The target was a WGR domain-containing protein from a Thorarchaeota archaeon: MGTNSKSTGQLIQVNPINGTQQFWNGELNGKSVTIHFGKVGTPGHRGSREFPSANAAEQFLALRVRQKLEEGYKPLPLRNNRR

The starting design was a 94-residue minibinder: MEKEIKISIEEFMKVIEQAESPEELEQKMKKAIREQSGDEDLTDDQAEDLVDIIAGQVIKEIAFMIGLSFVVDEDDSELTEFILEKVKKLAKKQ

The predicted pose of the binder on its target:
Amino acid sequence: MGTNSKSTGQLIQVNPINGTQQFWNGELNGKSVTIHFGKVGTPGHRGSREFPSANAAEQFLALRVRQKLEEGYKPLPLRNNRR
Amino acid sequence: MEKEIKISIEEFMKVIEQAESPEELEQKMKKAIREQSGDEDLTDDQAEDLVDIIAGQVIKEIAFMIGLSFVVDEDDSELTEFILEKVKKLAKKQ
């Protein structure tokens, strides 16, 4: 039962050209990485890739998270300030 | 979470056959992804994410079909390049 599953959590970017919000998250499950992304408020899209090992999958996901942060994605604030 | 985007081996081979360069292949894959997604606002970064994921998965499936070694070392970038080179070479002969 005790798996080492990892999730990046939700990352959000506001597209600077059109102002839409885009989400991205990844999930590591054994040797597989699944990415989910799309416009906030839509079901979005997903893609999955199986790697030769769990370590390879983990390193790929970690790299993609760093790349997303460099692209301007930020961890989701779970609620908005309504002041 | 509902829309899984995949490129079948058959579709991938057609794209490879028509592409005359790695850059053209990437653009054709992005086009196929945008068409399948139905999302006209799919950004180039989002399409690139899917190209990377899908290309790796399809290459693995092709290797399985043709009996190329499935014992993939942790450095699968060499396998990816090897398969892409063979596929690119086939596209050039057309």

The site spanned a sheet and an adjoining helix of the target. It offered a nonpolar patch around I35, F37 and F60, a charged rim of R64, K68 and E71, and an open strand edge at H45 and R46. The binder laid its third helix across the patch and paired its N-terminal segment with the strand edge. All structures and changes in binding described here came from computation, not experiment.

## Candidate 1: E2M/E4A/L42E/D52E

In the starting binder, E2 grazed target P43, E4 formed a salt bridge with target R46, and L42 rested on target F37. Binder D52 lay against target F60 while pairing with target R64.

The four swaps were predicted to weaken binding, so the starting design remained the baseline. The model could not place this candidate reliably, which left no new contacts to inspect. Removing a salt bridge and putting a carboxylate beside an aromatic ring were both plausible costs.

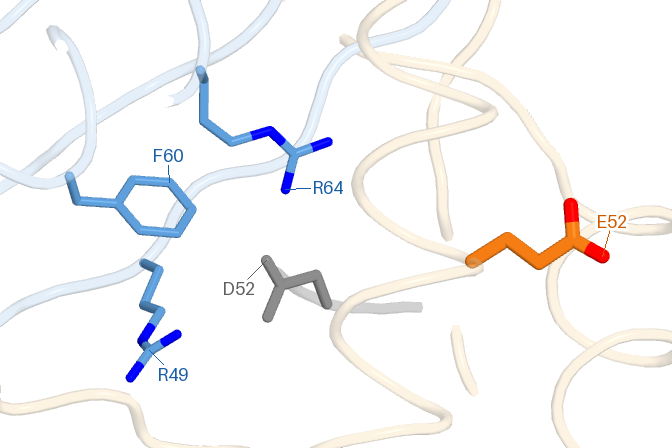
D52E, overlaid on the earlier pose near target R49, F60 and R64, with the old side chain in gray, the new one in orange and target residues in blue. Dashes in these pictures mark polar contacts in a single prediction; the discussion ignores those that don't recur across predictions.

## Candidate 2: D52L/K60Q

Both swaps removed a salt bridge from the binder's third helix: D52 had paired with target R64, and K60 with target E50.

This candidate was more likely to bind, by the model, and became the baseline. L52 lay against target F60 and R64 and made a hydrogen bond involving backbone with target R49, while Q60 only brushed target E50. Leucine probably suited the aromatic ring and the arginine's hydrocarbon stem better than aspartate had, although neither swap was tested alone.

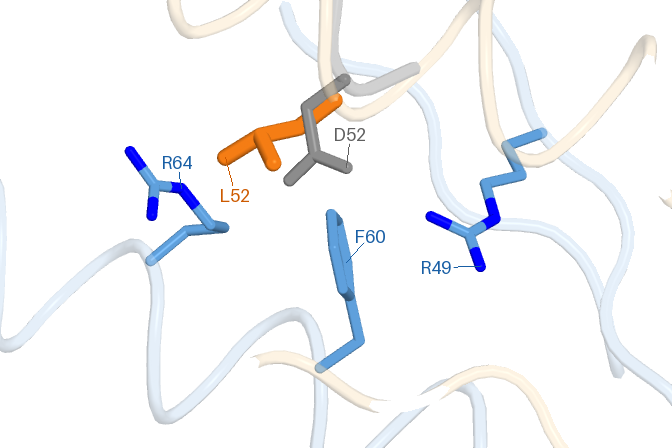
D52L beside target R49, F60 and R64.

## Candidate 3: M1G/E2P/L50M/V72K

In the baseline, binder M1 skimmed target P43, and E2 engaged target H36, H45 and R46. L50 leaned on target F37, while V72 had no lasting partner.

The set was predicted to stabilize the complex and was carried forward. M50 reached target I35 and G47 as well as F37. P2 gave up the glutamate's polar bonds but stayed against target H45 and R46, and G1 and K72 made only glancing contact. The long, flexible methionine may have filled the nonpolar patch more completely.

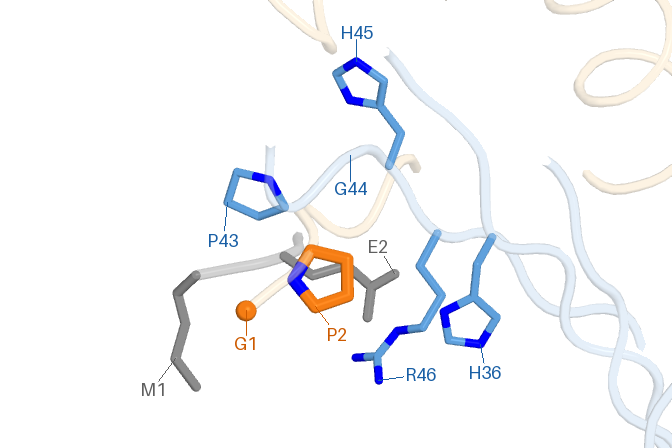
E2P and M1G near target H36, P43, G44, H45 and R46.

## Candidate 4: P2F/M50E/L52D

Binder P2 had sat against target H45 and R46, M50 against target I35, F37 and G47, and L52 against target F60 and R64.

Predicted binding fell sharply, and the baseline stood. No dependable pose emerged. A likely cause was the pair of acids facing the nonpolar patch, since burying a carboxylate strips away its water at considerable cost.

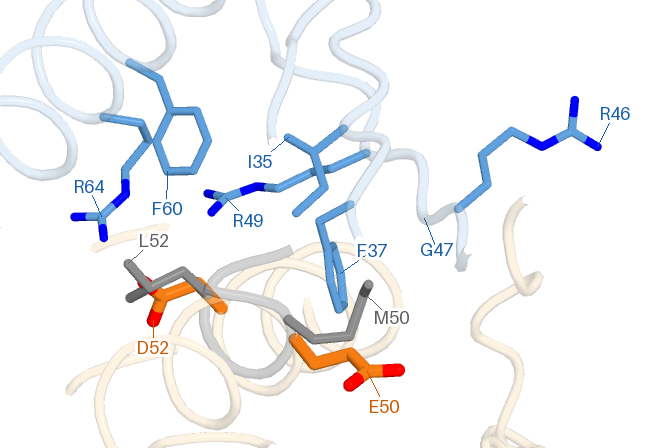
L52D and M50E, overlaid on the earlier pose near target I35, F37, F60 and R64.

## Candidate 5: E4L/I5K/L42V/K72Y

At the strand edge, binder E4 had paired with the charge of target R46, while I5 bonded to that residue's backbone and touched target H45. L42 contacted target F37, and K72 grazed target P52.

The model judged this candidate far less likely to bind, and it was dropped. L4 and V42 kept only faint contacts, and K5 and Y72 had no steady ones. Binder K3 also lost its backbone bonds to target G44 and R46, suggesting that the N-terminal segment had peeled away.

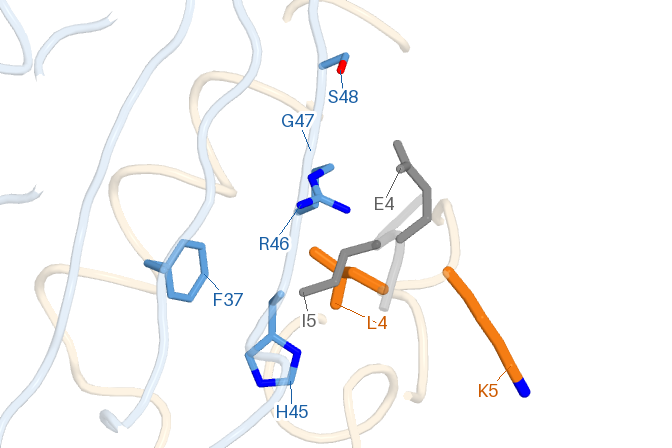
E4L and I5K beside target F37, H45, R46, G47 and S48.

## Candidate 6: Q46F/D49Y/I53V

These swaps fell along the binder's third helix. Q46 had bonded to target Q22 and touched F37, and D49 had linked target W24, R64 and K68. I53 had nestled among target I35, G47, S48, R49 and F60.

The combination was predicted to destabilize the complex greatly and was not kept. Without a trustworthy pose, the cause could only be inferred: tyrosine could not replace the aspartate's salt bridges, phenylalanine lacked the glutamine's hydrogen-bonding group, and valine offered less bulk.

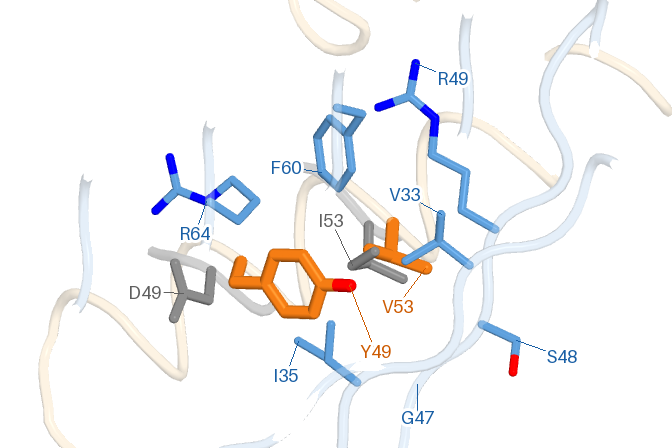
I53V and D49Y, overlaid on the earlier pose near target V33, I35, R49, F60 and R64.

## Candidate 7: K3Y/D39H

Binder K3 had made backbone hydrogen bonds with target G44 and R46, and D39 a hydrogen bond with target H45.

The pair was predicted to bind worse and was set aside. Both new residues preserved those bonds and added packing against target H45, and binder I5 gained contacts too. However, binder M50 withdrew from target I35 and G47, and D49 lost its packing against target K68. Gains at the edge may have come at the centre's expense, though the contacts did not settle this.

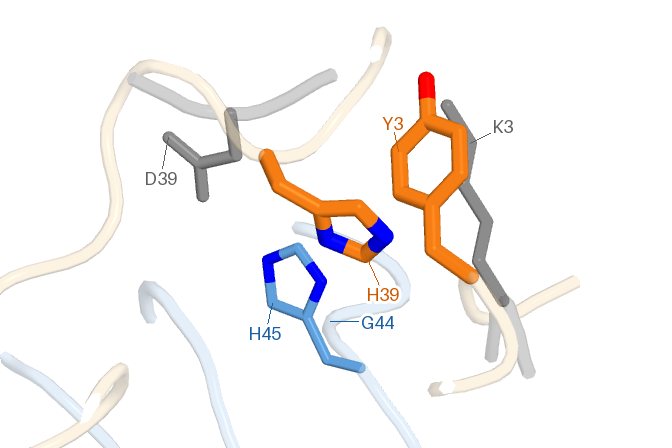
K3Y and D39H beside target G44 and H45.

## Candidate 8: L42V/D45S

Binder L42 had rested on target F37, while D45 pressed close to target E71, another negative charge.

Modelled binding improved, and both swaps entered the baseline. V42 still touched target F37, S45 formed hydrogen bonds with target K68 and E71, and binder Q46 gained one with target Y73. Exchanging a repulsion for a small hydroxyl that can both donate and accept was the likeliest benefit, though the valine's share was unknown.

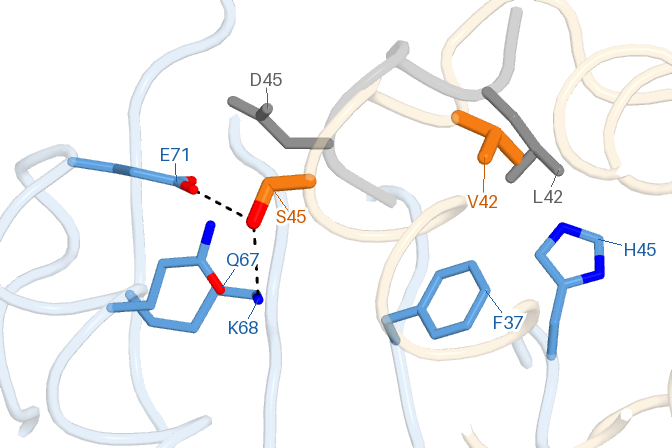
D45S and L42V near target F37, H45, K68 and E71.

## Candidate 9: M50Y/K72Y

Binder M50 had covered target F37, R46 and G47, whereas K72 scarcely reached target P52.

With the two tyrosines, the design was predicted to bind much worse, and the baseline held. Y50 kept target F37 but turned toward H45, and Y72 found no stable partner. Binder V42 lost target F37, and I53 lost target R49. A rigid ring at position 50 probably fitted poorly against the sheet and displaced its neighbours.

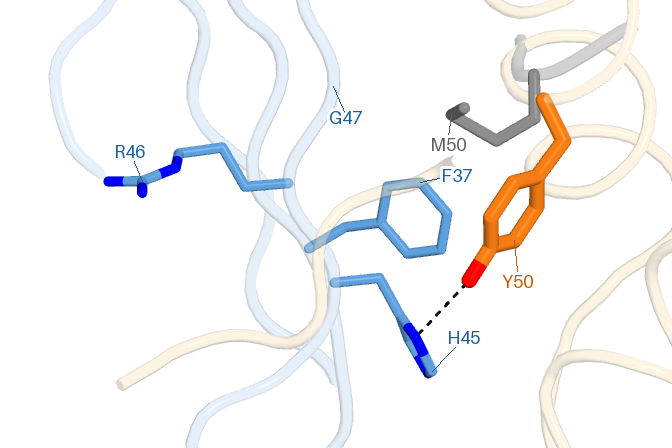
M50Y beside target F37, H45, R46 and G47.

## Candidate 10: K3F/I5T/S37H/M50F

Binder K3 and I5 had supplied the backbone bonds to the target's strand edge. S37 brushed target H45, and M50 lay over target F37, R46 and G47.

A large loss of stability was predicted, so none of the swaps survived. F3 touched target R46 and G47 without the backbone bonds, T5 lost steady contact, and binder E4 lost its salt bridge. H37 and F50 both met target H45, with F50 leaving target G47 as tyrosine had. The added rings apparently could not make up for the broken strand pairing.

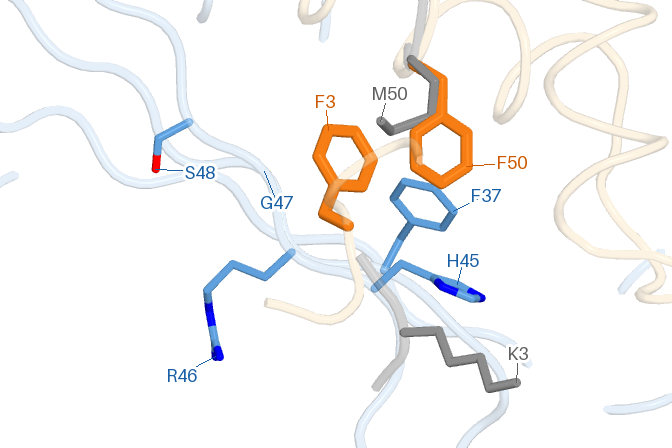
K3F and M50F near target F37, H45, R46 and G47, with the old binder overlaid on the new pose.

## Candidate 11: I53L/I54V/L79S

Of these binder residues, only I53 had touched the target consistently, at I35, G47, S48, R49 and F60.

The candidate was predicted to bind better and replaced the baseline. L53 retained all those partners and added target V33, while binder I5 gained target F37. Leucine, branching farther from the backbone, may have reached deeper into the patch. V54 and S79 stayed off the interface, but indirect effects could not be excluded.

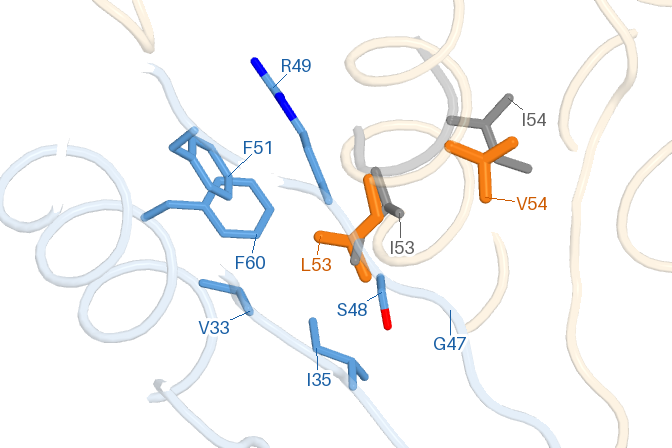
I53L and I54V near target V33, I35, R49 and F60.

## Candidate 12: I5L/S45A/G56L/D75E

Binder I5 had held target F37, H45 and R46, and S45 had bonded to target K68 and E71. G56 just reached target R49, and D75 lay against target P52 and A56.

By the model, binding became far less likely, and the set was discarded. L5 preserved the old contacts, but A45 lost the hydrogen bonds and E75 disengaged. L56 pressed on target R49, and binder E48 lost a salt bridge with target R64. The missing hydroxyl, the bulk at position 56 or the detached loop could each have contributed.

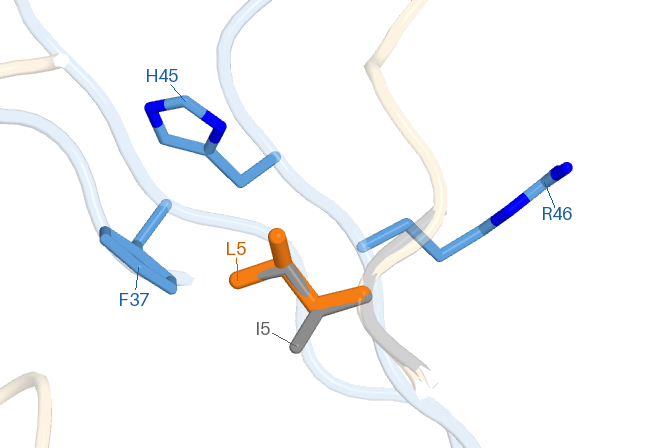
I5L beside target F37, H45 and R46.

## Candidate 13: I5L/Q46D

The strand-edge swap at binder I5 was now paired with one at Q46, which had bonded to target Q22 and Y73 and touched F37.

Predicted binding was essentially unchanged, and the baseline was retained. L5 kept its backbone bond, suggesting that it had not been the main liability in candidate 12. D46 gained a salt bridge with target K68 but lost Q22 and approached the like charge of E71, effects that may have cancelled.

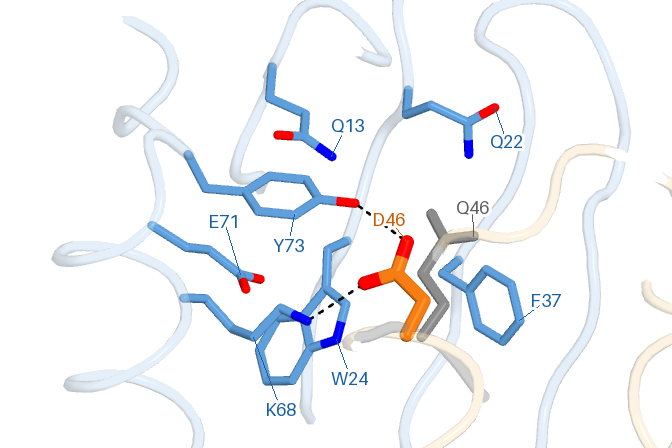
Q46D among target Q22, W24, F37, K68, E71 and Y73.

## Candidate 14: I7M/Q46D

Binder I7 had no regular contact with the target, while Q46 again started from its bonds to target Q22 and Y73.

The complex was predicted to be about as stable as before, and neither swap was adopted. M7 remained unengaged. D46 once more met both target K68 and E71, consistent with an even trade between attraction and repulsion.

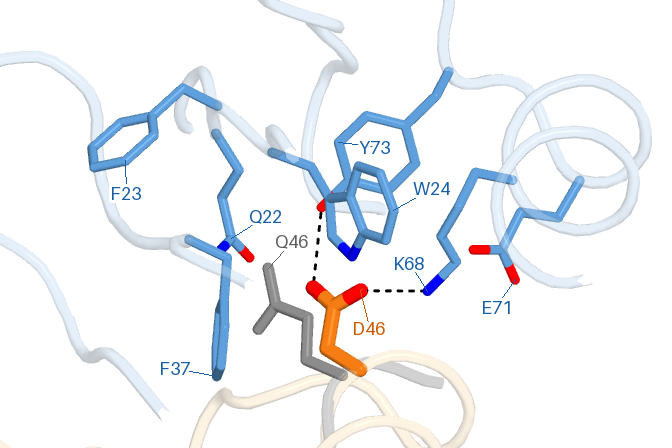
Q46D near target Q22, F37, K68, E71 and Y73.

## Candidate 15: E74L/D76A

Neither of these acidic binder loop residues had a steady target partner in the baseline.

The swaps made little difference to modelled binding and were left out. L74 only skimmed target P52, and A76 stayed clear, so both positions were probably too peripheral to matter much.

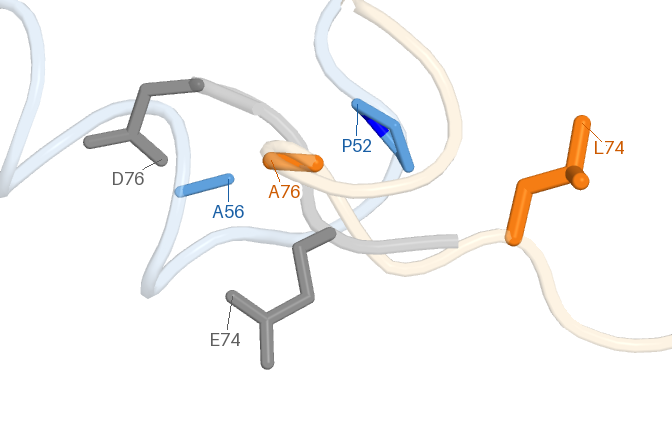
D76A and E74L near target P52 and A56, with the old binder overlaid on the new pose.

## Candidate 16: P2L/D49Y

Binder P2 had rested on target R46. D49 had made a hydrogen bond with target W24 and salt bridges with target R64 and K68.

This candidate was predicted to bind far worse and was rejected. As with the earlier set containing D49Y, the model found no convincing pose. The repetition pointed to the loss of the aspartate, although that swap was never made alone.

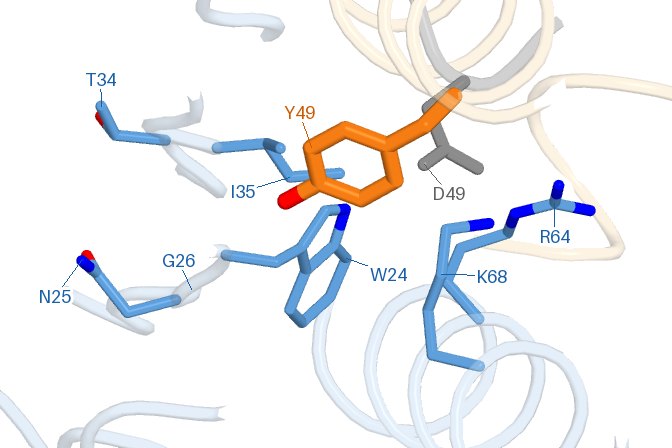
D49Y, overlaid on the earlier pose near target W24, I35, R64 and K68.

## The resulting design

Candidate 11 was the best overall and was predicted to bind far better than the start, with a confidently modelled interface. It carried M1G/E2P/L42V/D45S/L50M/D52L/I53L/I54V/K60Q/V72K/L79S.

Its sequence was: GPKEIKISIEEFMKVIEQAESPEELEQKMKKAIREQSGDEDVTDSQAEDMVLLVAGQVIQEIAFMIGLSFVKDEDDSESTEFILEKVKKLAKKQ

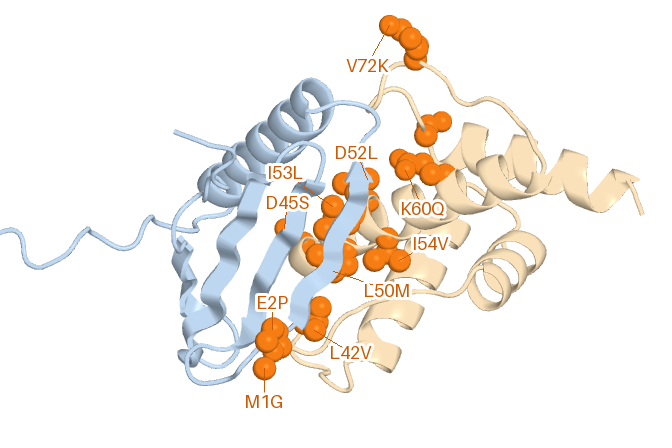
The final complex, with the target in pale blue, the binder in pale orange and side chains that differ from the start as orange spheres.

## What the predictions favored

The predictions favored a binder helix with an aliphatic centre: M50 over target I35, F37 and G47, L52 against target F60, and L53 reaching target V33. Beside it they favored matched polar groups, with D49 joining target W24, R64 and K68, and a small, neutral S45 bonding to target K68 and E71. Binder position 46 accepted glutamine or aspartate. At the strand edge, the preferred designs kept the backbone bonds of binder positions 3 and 5, an acid at 4 for target R46, and isoleucine or leucine at 5.

Because swaps came in groups, the warnings were inferences. The predictions disfavored sets that put acids at binder positions 42, 50 or 52, aromatic rings at 3, 49 or 50, or polar side chains at 5.